Designing a nanobody against a DUF3263 domain-containing protein

The target, a DUF3263 domain-containing protein from Acidipropionibacterium: MMTDASQQHPDDDLASSDAALLEMEEDWQLGRITGDKEALIRDRLGISSPRYHQRLNELLDDPAAAAHSPALIGRLRRVRDQRRAARSADRLE

The starting binder, a 115-residue nanobody: QLQLVESGGGLVQAGGSMRLSCAASRNIIEYEMGWHRQAPGKQRELVAKILAVRTNYADSVKGRFTISRDNTKNTVYLQMNSLKVEDTAVYYCAARYFGSKERYWGQGTQVTVSS

Folding the sequences together gives this model.
């Protein structure tokens, strides 16, 4: 009986679409690509800007994304945490 | 829900060319599309994949195979040139929605390369 090993590990760690998204975001933040980000998202990834940013936010808490792009994810988590802390402080004041 | 139907397989002599097609039942613009193959006694392996304009190929087929898509026809193609006996396999179309871990698979089409 033949086993279907083609589904093992490389496809289970991080979807290649998610890897491409993280790579694009890192290139963007480092200034390696510039211009109309919405158009770049459509051309490189085939999705809308709202879909891109929704998915990026979901990836902030995905361990596979952190393993793939640790510097990017770390920076984005810190920004998110700073924004959350600032909003909570404003409401208390 | 997403159905994939491959066509274009058959018998071809070594050195020849063949084009596979994969028709999807729905719009595929936000999908990563791909071709995998499985020879008897071997593991299914990635051949080529495409996300928007980005393409990726297995080393064994680079320079010989070209993946392309026509989003207006919901169709993905694999142009196979300079075919070798070791390219003999069942070729499967695959689709993965952006960000999903799940894949949809076609039923496969046999490609047989004779020497």
């Amino acid at each position: 009986m033949m086993t279907d090993a083609s589904q093992q590990h490389p496809d289970d760690d991080l979807a290649s679409s998610d890897a491409a998204l993280l790579e694009m975001e890192e290139d963007w933040q480092l200034g390696r690509i510039t211009g109309d980000k919405e158009a770049l998202i459509r051309d490189r990834l085939g999705i809308s800007s709202p879909r891109y940013h929704q998915r990026l936010n979901e990836l902030l808490d995905d361990p596979a994304a952190a393993a793939h792009s640790p510097a990017l994810i770390g920076r984005l988590r810190r920004v998110r945490d700073q924004r959350r802390a600032a909003r909570s402080a404003d409401r208390l004041e | 829900q997403l159905q994939l139907v491959e066509s274009g397989g058959g018998l071809v002599q070594a050195g020849g060319s063949m084009r596979l097609s994969c028709a999807a039942s729905r719009n595929i613009i936000e999908y990563e599309m791909g071709w995998h193959r499985q020879a008897p006694g071997k593991q299914r392996e990635l051949v080529a994949k495409i996300l928007a304009v980005r393409t990726n190929y297995a080393d064994s087929v680079k320079g010989r195979f070209t993946i392309s898509r026509d989003n207006t026809k919901n169709t993905v193609y694999l142009q196979m040139n300079s075919l070798k006996v070791e390219d003999t396999a069942v070729y499967y179309c695959a689709a993965r929605y952006f960000g999903s871990k799940e894949r949809y698979w076609g039923q496969g089409t046999q490609v047989t390369v004779s020497s």

The site took in the target's helical residues S16, S17, A20, L21, R44, L45, R51 and R55, along with loop residues such as A15 and I47. Numbering is sequential along each chain and follows no antibody scheme. All structures and binding outcomes here were predicted by computer, and none was measured.

Carrying F98->N in round 1, the modelled complex appeared far less stable than the starting design. In the binder's CDR3, F98 had rested against the target's S17, L21, L45 and I47, with a backbone hydrogen bond to target R51. The variant could not be placed reliably. Small, polar asparagine was probably a poor substitute for a phenyl ring on this largely hydrophobic patch.

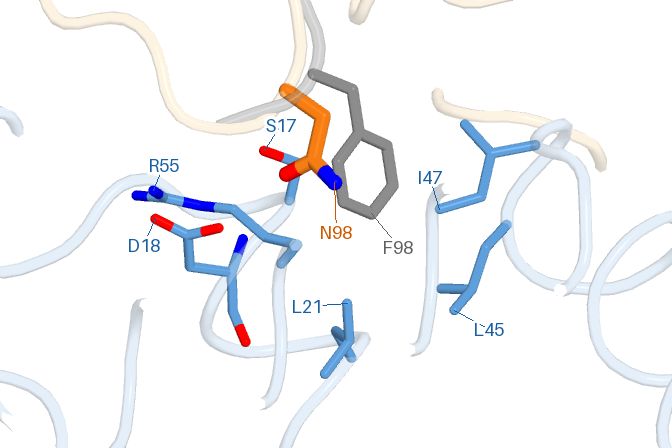
F98->N overlaid on the earlier pose, with the old side chain gray, the new one orange, and target residues including L21, L45 and I47 blue. Each close-up shows one of several predicted models, with close polar atoms joined by dashes; the description keeps to bonds found in a majority of the models.

In round 2, G99->Q sharply reduced predicted binding. The backbone of this CDR3 glycine had hydrogen-bonded to the target's S17 and R55, whereas glutamine gave no convincing complex. Glycine permits close approaches and unusual backbone angles, either of which the loop may have needed.

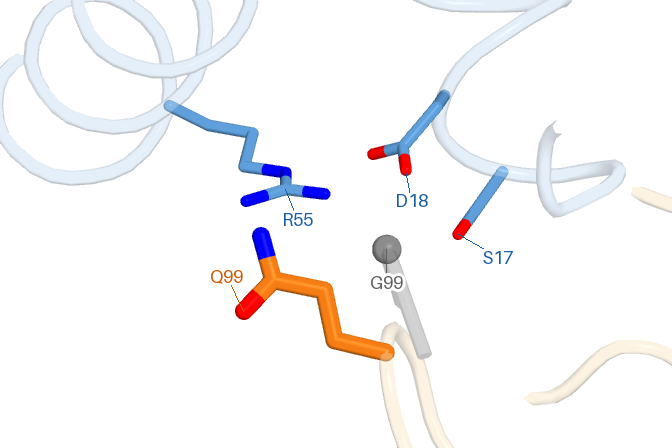
G99->Q beside target S17, D18 and R55.

For this binder, round 3's E30->Y/A52->W/F98->H was predicted to hinder binding severely. E30 in CDR1 had touched target I47, and A52 in CDR2 had touched target L45. Both grew into large aromatics while the ring at 98 became more polar. Crowding or lost hydrophobic contact could have been responsible, but no dependable structure emerged to distinguish them.

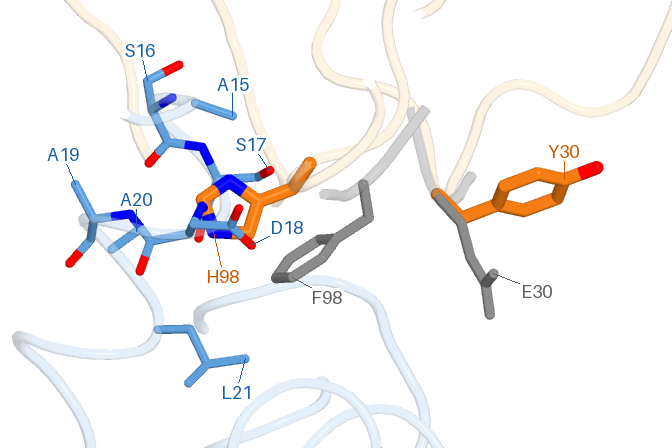
F98->H and E30->Y overlaid on the earlier pose, with target A15 through L21.

Round 4 brought A52->D/G99->Y/S100->Y: computed binding deteriorated greatly versus the running best. The mutations put a charge beside target L45, replaced the hydrogen-bonded glycine, and enlarged a CDR3 serine that had only grazed target A15. The binder's placement became uncertain, and no single change could be blamed.

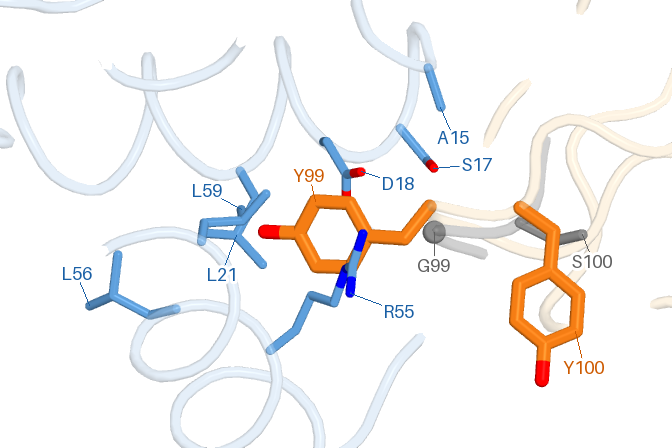
G99->Y and S100->Y overlaid on the earlier pose, near target A15, S17 and R55.

With E30->K in round 5, predicted binding suffered badly. The binder's glutamate had lain against target I47, and no clear arrangement was found for lysine. Reversing the charge may have been unfavorable at a site containing target R51, though the I47 contact alone did not explain the loss.

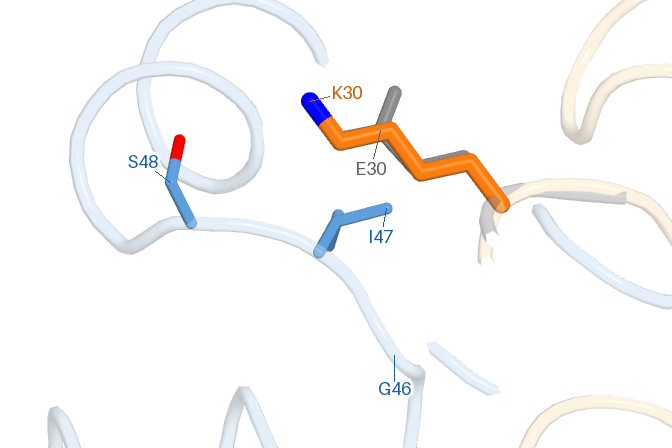
E30->K overlaid on the earlier pose, beside target G46, I47 and S48.

What R96->S did in round 6 was boost predicted binding, giving a new running best. The CDR3 arginine had leaned on target A15, while serine made no lasting contact. The binder shifted, however, so that its L51 gained contact with target L45 and its K101 with target A15. Removing a long side chain apparently let other residues settle against the target, so giving up a contact can pay off elsewhere.

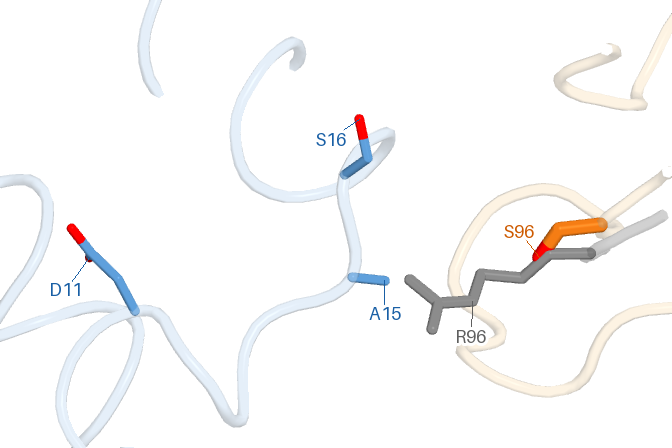
R96->S with target D11, A15 and S16.

Carrying L51->D in round 7, the modelled complex appeared far less stable than the running best. This CDR2 leucine had spanned the target's S17 and L45, and the aspartate variant had no well-defined placement. Burying a carboxylate against leucine costs it water without supplying a partner, which plausibly accounted for the result.

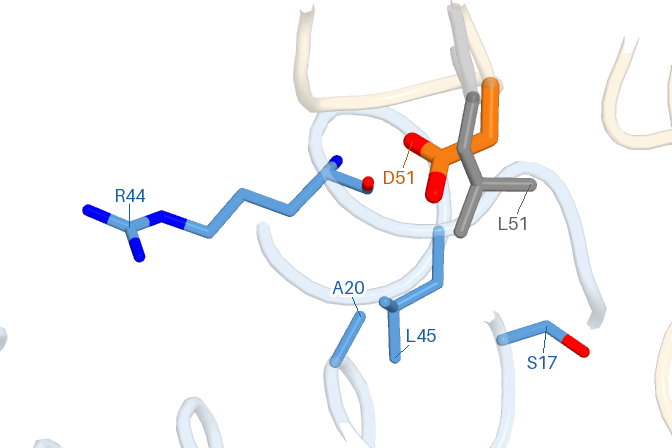
L51->D overlaid on the earlier pose, with target S17, A20, R44 and L45.

In round 8, E32->D/R54->Y/F98->S/S100->T greatly reduced expected binding. Binder E32 had hydrogen-bonded to target S16, binder R54 had formed a salt bridge with target E23 while lying against the like-charged target R44, and binder S100 had brushed the surface. The new contacts could not be established. Losing the F98 ring was a likely contributor given round 1, although it was not isolated here.

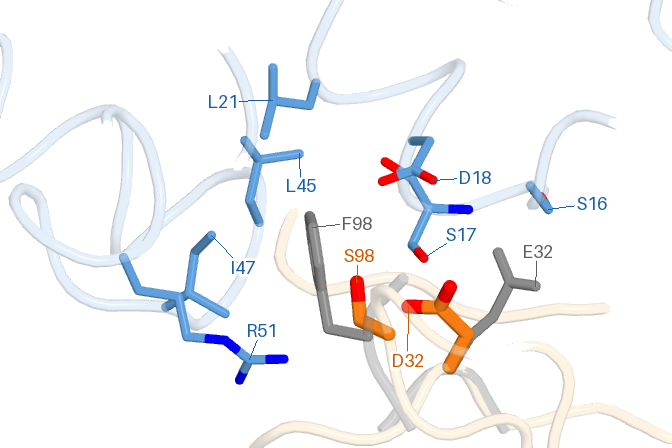
F98->S and E32->D overlaid on the earlier pose, with target S16, L21, L45 and I47.

Round 9's A52->G/V53->G/E102->N helped predicted binding, and all three mutations joined S96 in the running best. In CDR2, A52 had pressed on the target's R44 and L45, whereas glycine only skimmed target D43 through G46. Position 53 kept its backbone-to-backbone hydrogen bond with target D43, and position 102 in CDR3 made no steady contact before or after. The glycines may have let CDR2 fit with less strain, but the contacts did not explain the gain.

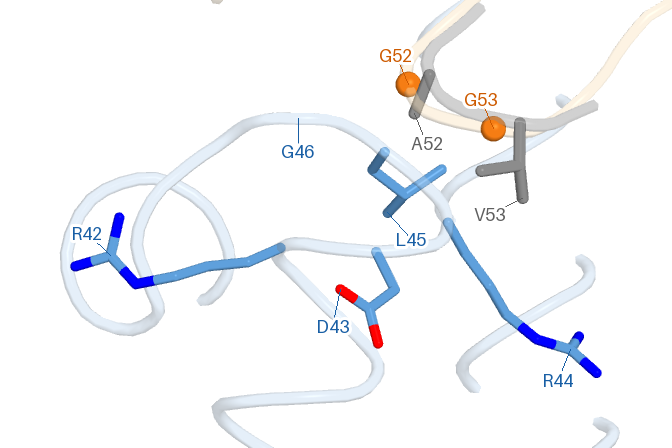
A52->G and V53->G alongside target R42 through G46.

Round 10 tried Y97->W: computed binding deteriorated versus the running best. The CDR3 tyrosine had lightly touched the target's S17 and R51, and tryptophan sat more fully against that arginine. Closer contact thus brought no benefit, perhaps because the larger ring was awkward for the loop to accommodate.

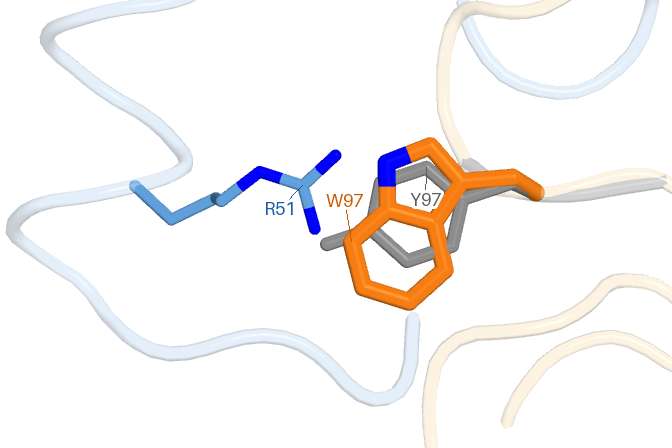
Y97->W beside target R51, with the earlier binder overlaid on the new pose.

As for G99->M in round 11, predicted binding suffered heavily. The binder's glycine had retained its backbone hydrogen bond to target S17, and methionine left the complex unresolved. A hydrophobic side chain had now fared like polar glutamine, suggesting that space or backbone shape mattered here more than polarity.

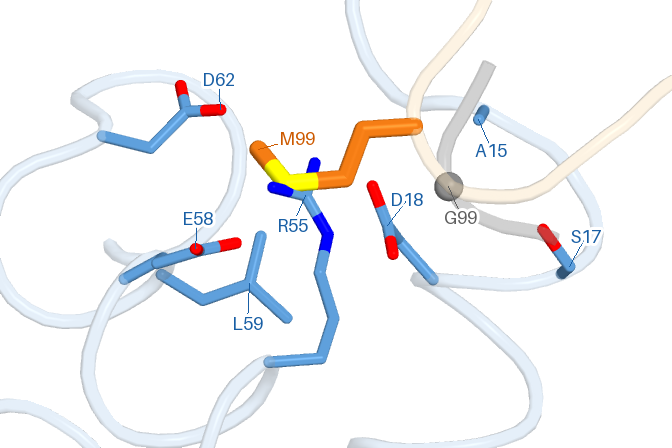
G99->M overlaid on the earlier pose, near target S17, D18 and R55.

What R54->G/F98->Y/K101->E did in round 12 was cut predicted binding steeply, leaving no trustworthy structure. In the running best, binder K101 lay along the target's D13, L14 and A15 and hydrogen-bonded to the D13 backbone, so glutamate may have been repelled by that acidic loop. The mutations also removed the salt bridge to target E23 and brought a hydroxyl to the hydrophobic patch. Their effects could not be separated.

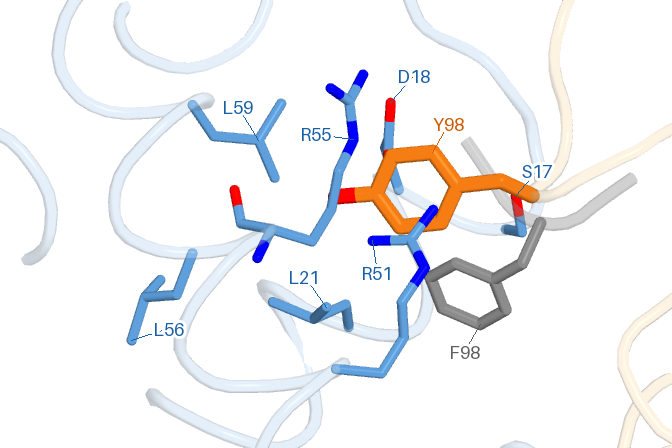
F98->Y overlaid on the earlier pose, with target S17, L21, R51 and R55.

Carrying G52->K/S100->G/K101->G in round 13, the modelled complex appeared much less stable than the running best, and its geometry was uncertain. Lysine at binder position 52 would have added bulk and positive charge near target R44. The new CDR3 glycines removed the side chain lying along target D13 to A15 and may also have loosened the loop.

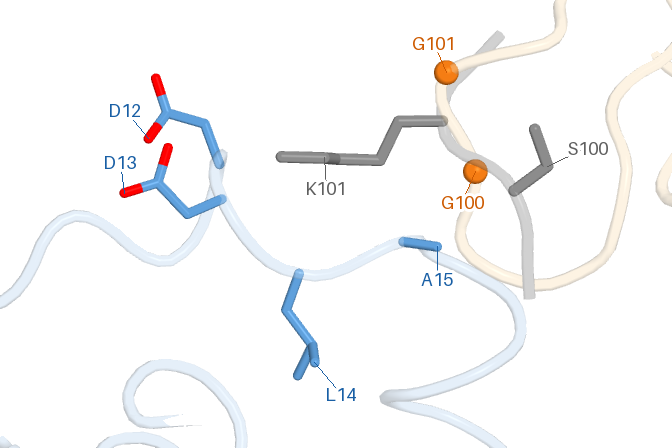
K101->G and S100->G overlaid on the earlier pose, with target D12 through A15.

In round 14, I29->L/L51->F/R54->T strongly reduced computed binding. Binder I29 in CDR1 had only grazed target G46, while binder R54 had met the target's A20 and E23. The variant's contacts were unclear. One possibility was that a rigid ring at binder position 51 did not fit where leucine had, against the target's S17 and L45.

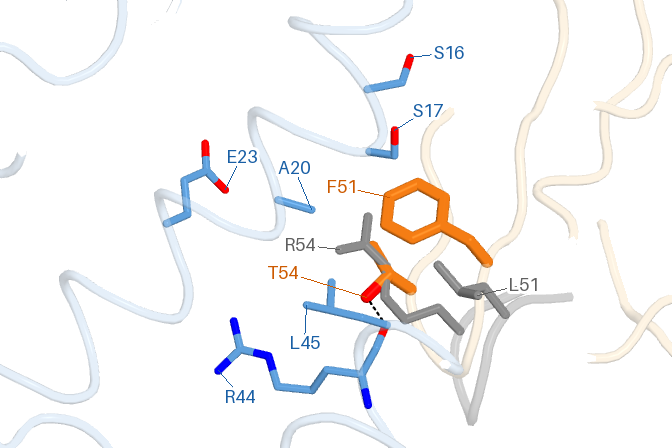
L51->F and R54->T with target S17, A20, E23 and L45.

For this binder, round 15's Y97->E was predicted to be roughly binding-neutral, and the running best stayed unchanged. Glutamate still brushed target S17 but no longer touched target R51, and binder F98 lost its backbone hydrogen bond to that arginine. Neither this bond nor the ring at 97 seemed essential.

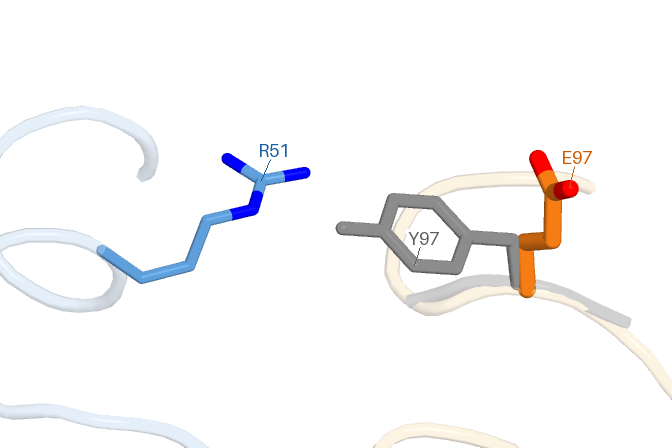
Y97->E beside target R51.

Round 16 combined M33->V/G53->Y/R54->S/Y97->E: predicted binding improved, and this became the running best. Binder S54 gave up arginine's contacts with the target's A20 and E23, instead resting on target R44 and hydrogen-bonding to its backbone. Binder Y53 kept the backbone bond to target D43, E97 grazed target S17, and position 33 in CDR1 still had no steady contact. A small neutral residue may have suited the neighborhood of target R44 better than another arginine, but the gain belonged to the whole set.

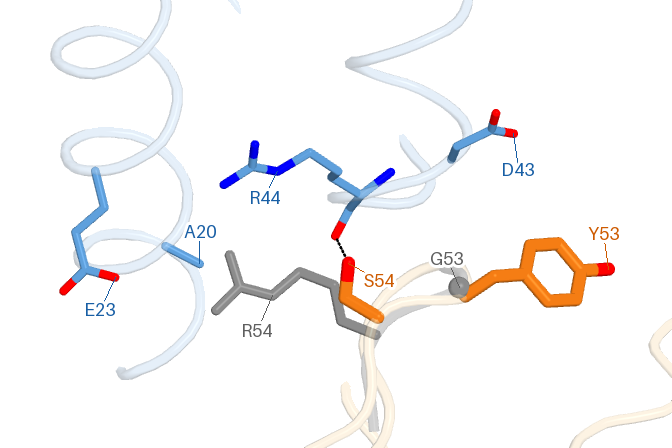
R54->S and G53->Y with target A20, E23, D43 and R44.

With L51->Y/S100->T/K101->M in round 17, expected binding suffered greatly, and no reliable placement was found. Tyrosine may have crowded the target's S17 and L45, where leucine had sat. Methionine kept much of lysine's length but lacked its charged amine for the acidic loop around target D13. Threonine added a branch where serine had lightly met the target's A15 and S17. Any of these could have contributed.

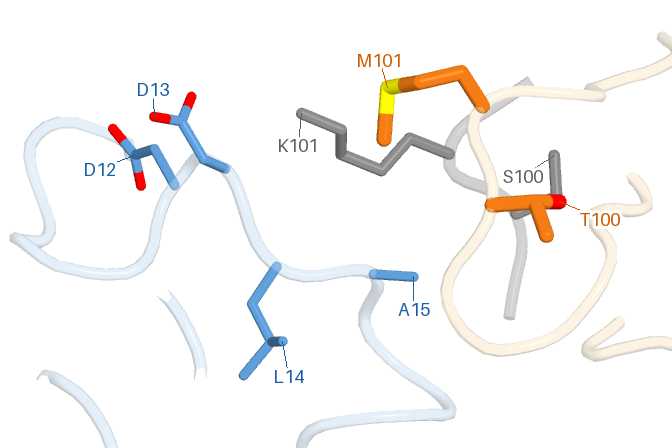
K101->M and S100->T overlaid on the earlier pose, with target D12 through A15.

The best design overall came from round 16 and was predicted to bind far better than the start, with a confidently modelled interface. Relative to the start, it carried M33->V/A52->G/V53->Y/R54->S/R96->S/Y97->E/E102->N.

Its sequence: QLQLVESGGGLVQAGGSMRLSCAASRNIIEYEVGWHRQAPGKQRELVAKILGYSTNYADSVKGRFTISRDNTKNTVYLQMNSLKVEDTAVYYCAASEFGSKNRYWGQGTQVTVSS

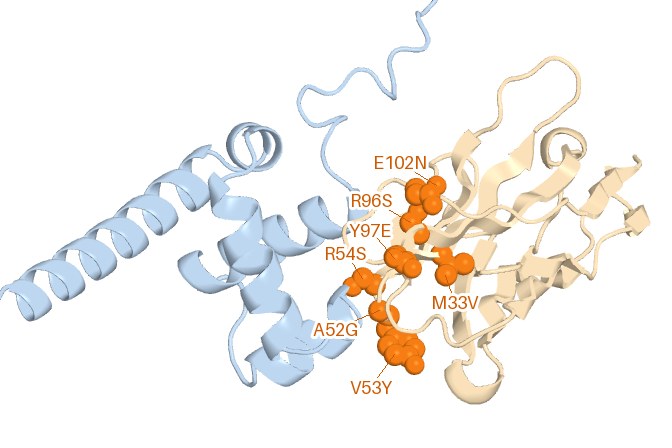
The whole final complex, with the target pale blue, the binder pale orange, and side chains that differ from the start as orange spheres.

The predictions favored a binder with a hydrophobic center: phenylalanine at 98 against the target's L21, L45 and I47, leucine at 51 against the target's S17 and L45, and glycine at 99 offering its backbone to target S17. Polar residues surrounded it. Binder E30 touched target I47 and formed a salt bridge with target R51, binder E32 and K49 hydrogen-bonded to target S16, and binder K101 followed the target loop from D13 to A15.

They also favored serine over arginine at binder position 96 and, on the evidence of combined mutations only, small residues at 52 and 54. Position 53 held target D43 through its backbone with very different side chains, while 97 accepted tyrosine or glutamate better than tryptophan. The changes to avoid, by these predictions, were a small polar residue at 98, a sizeable side chain at 99, lysine at 30 and aspartate at 51. Aromatics at 51 and replacements for K101 also looked unfavorable, though they were only tried alongside other mutations.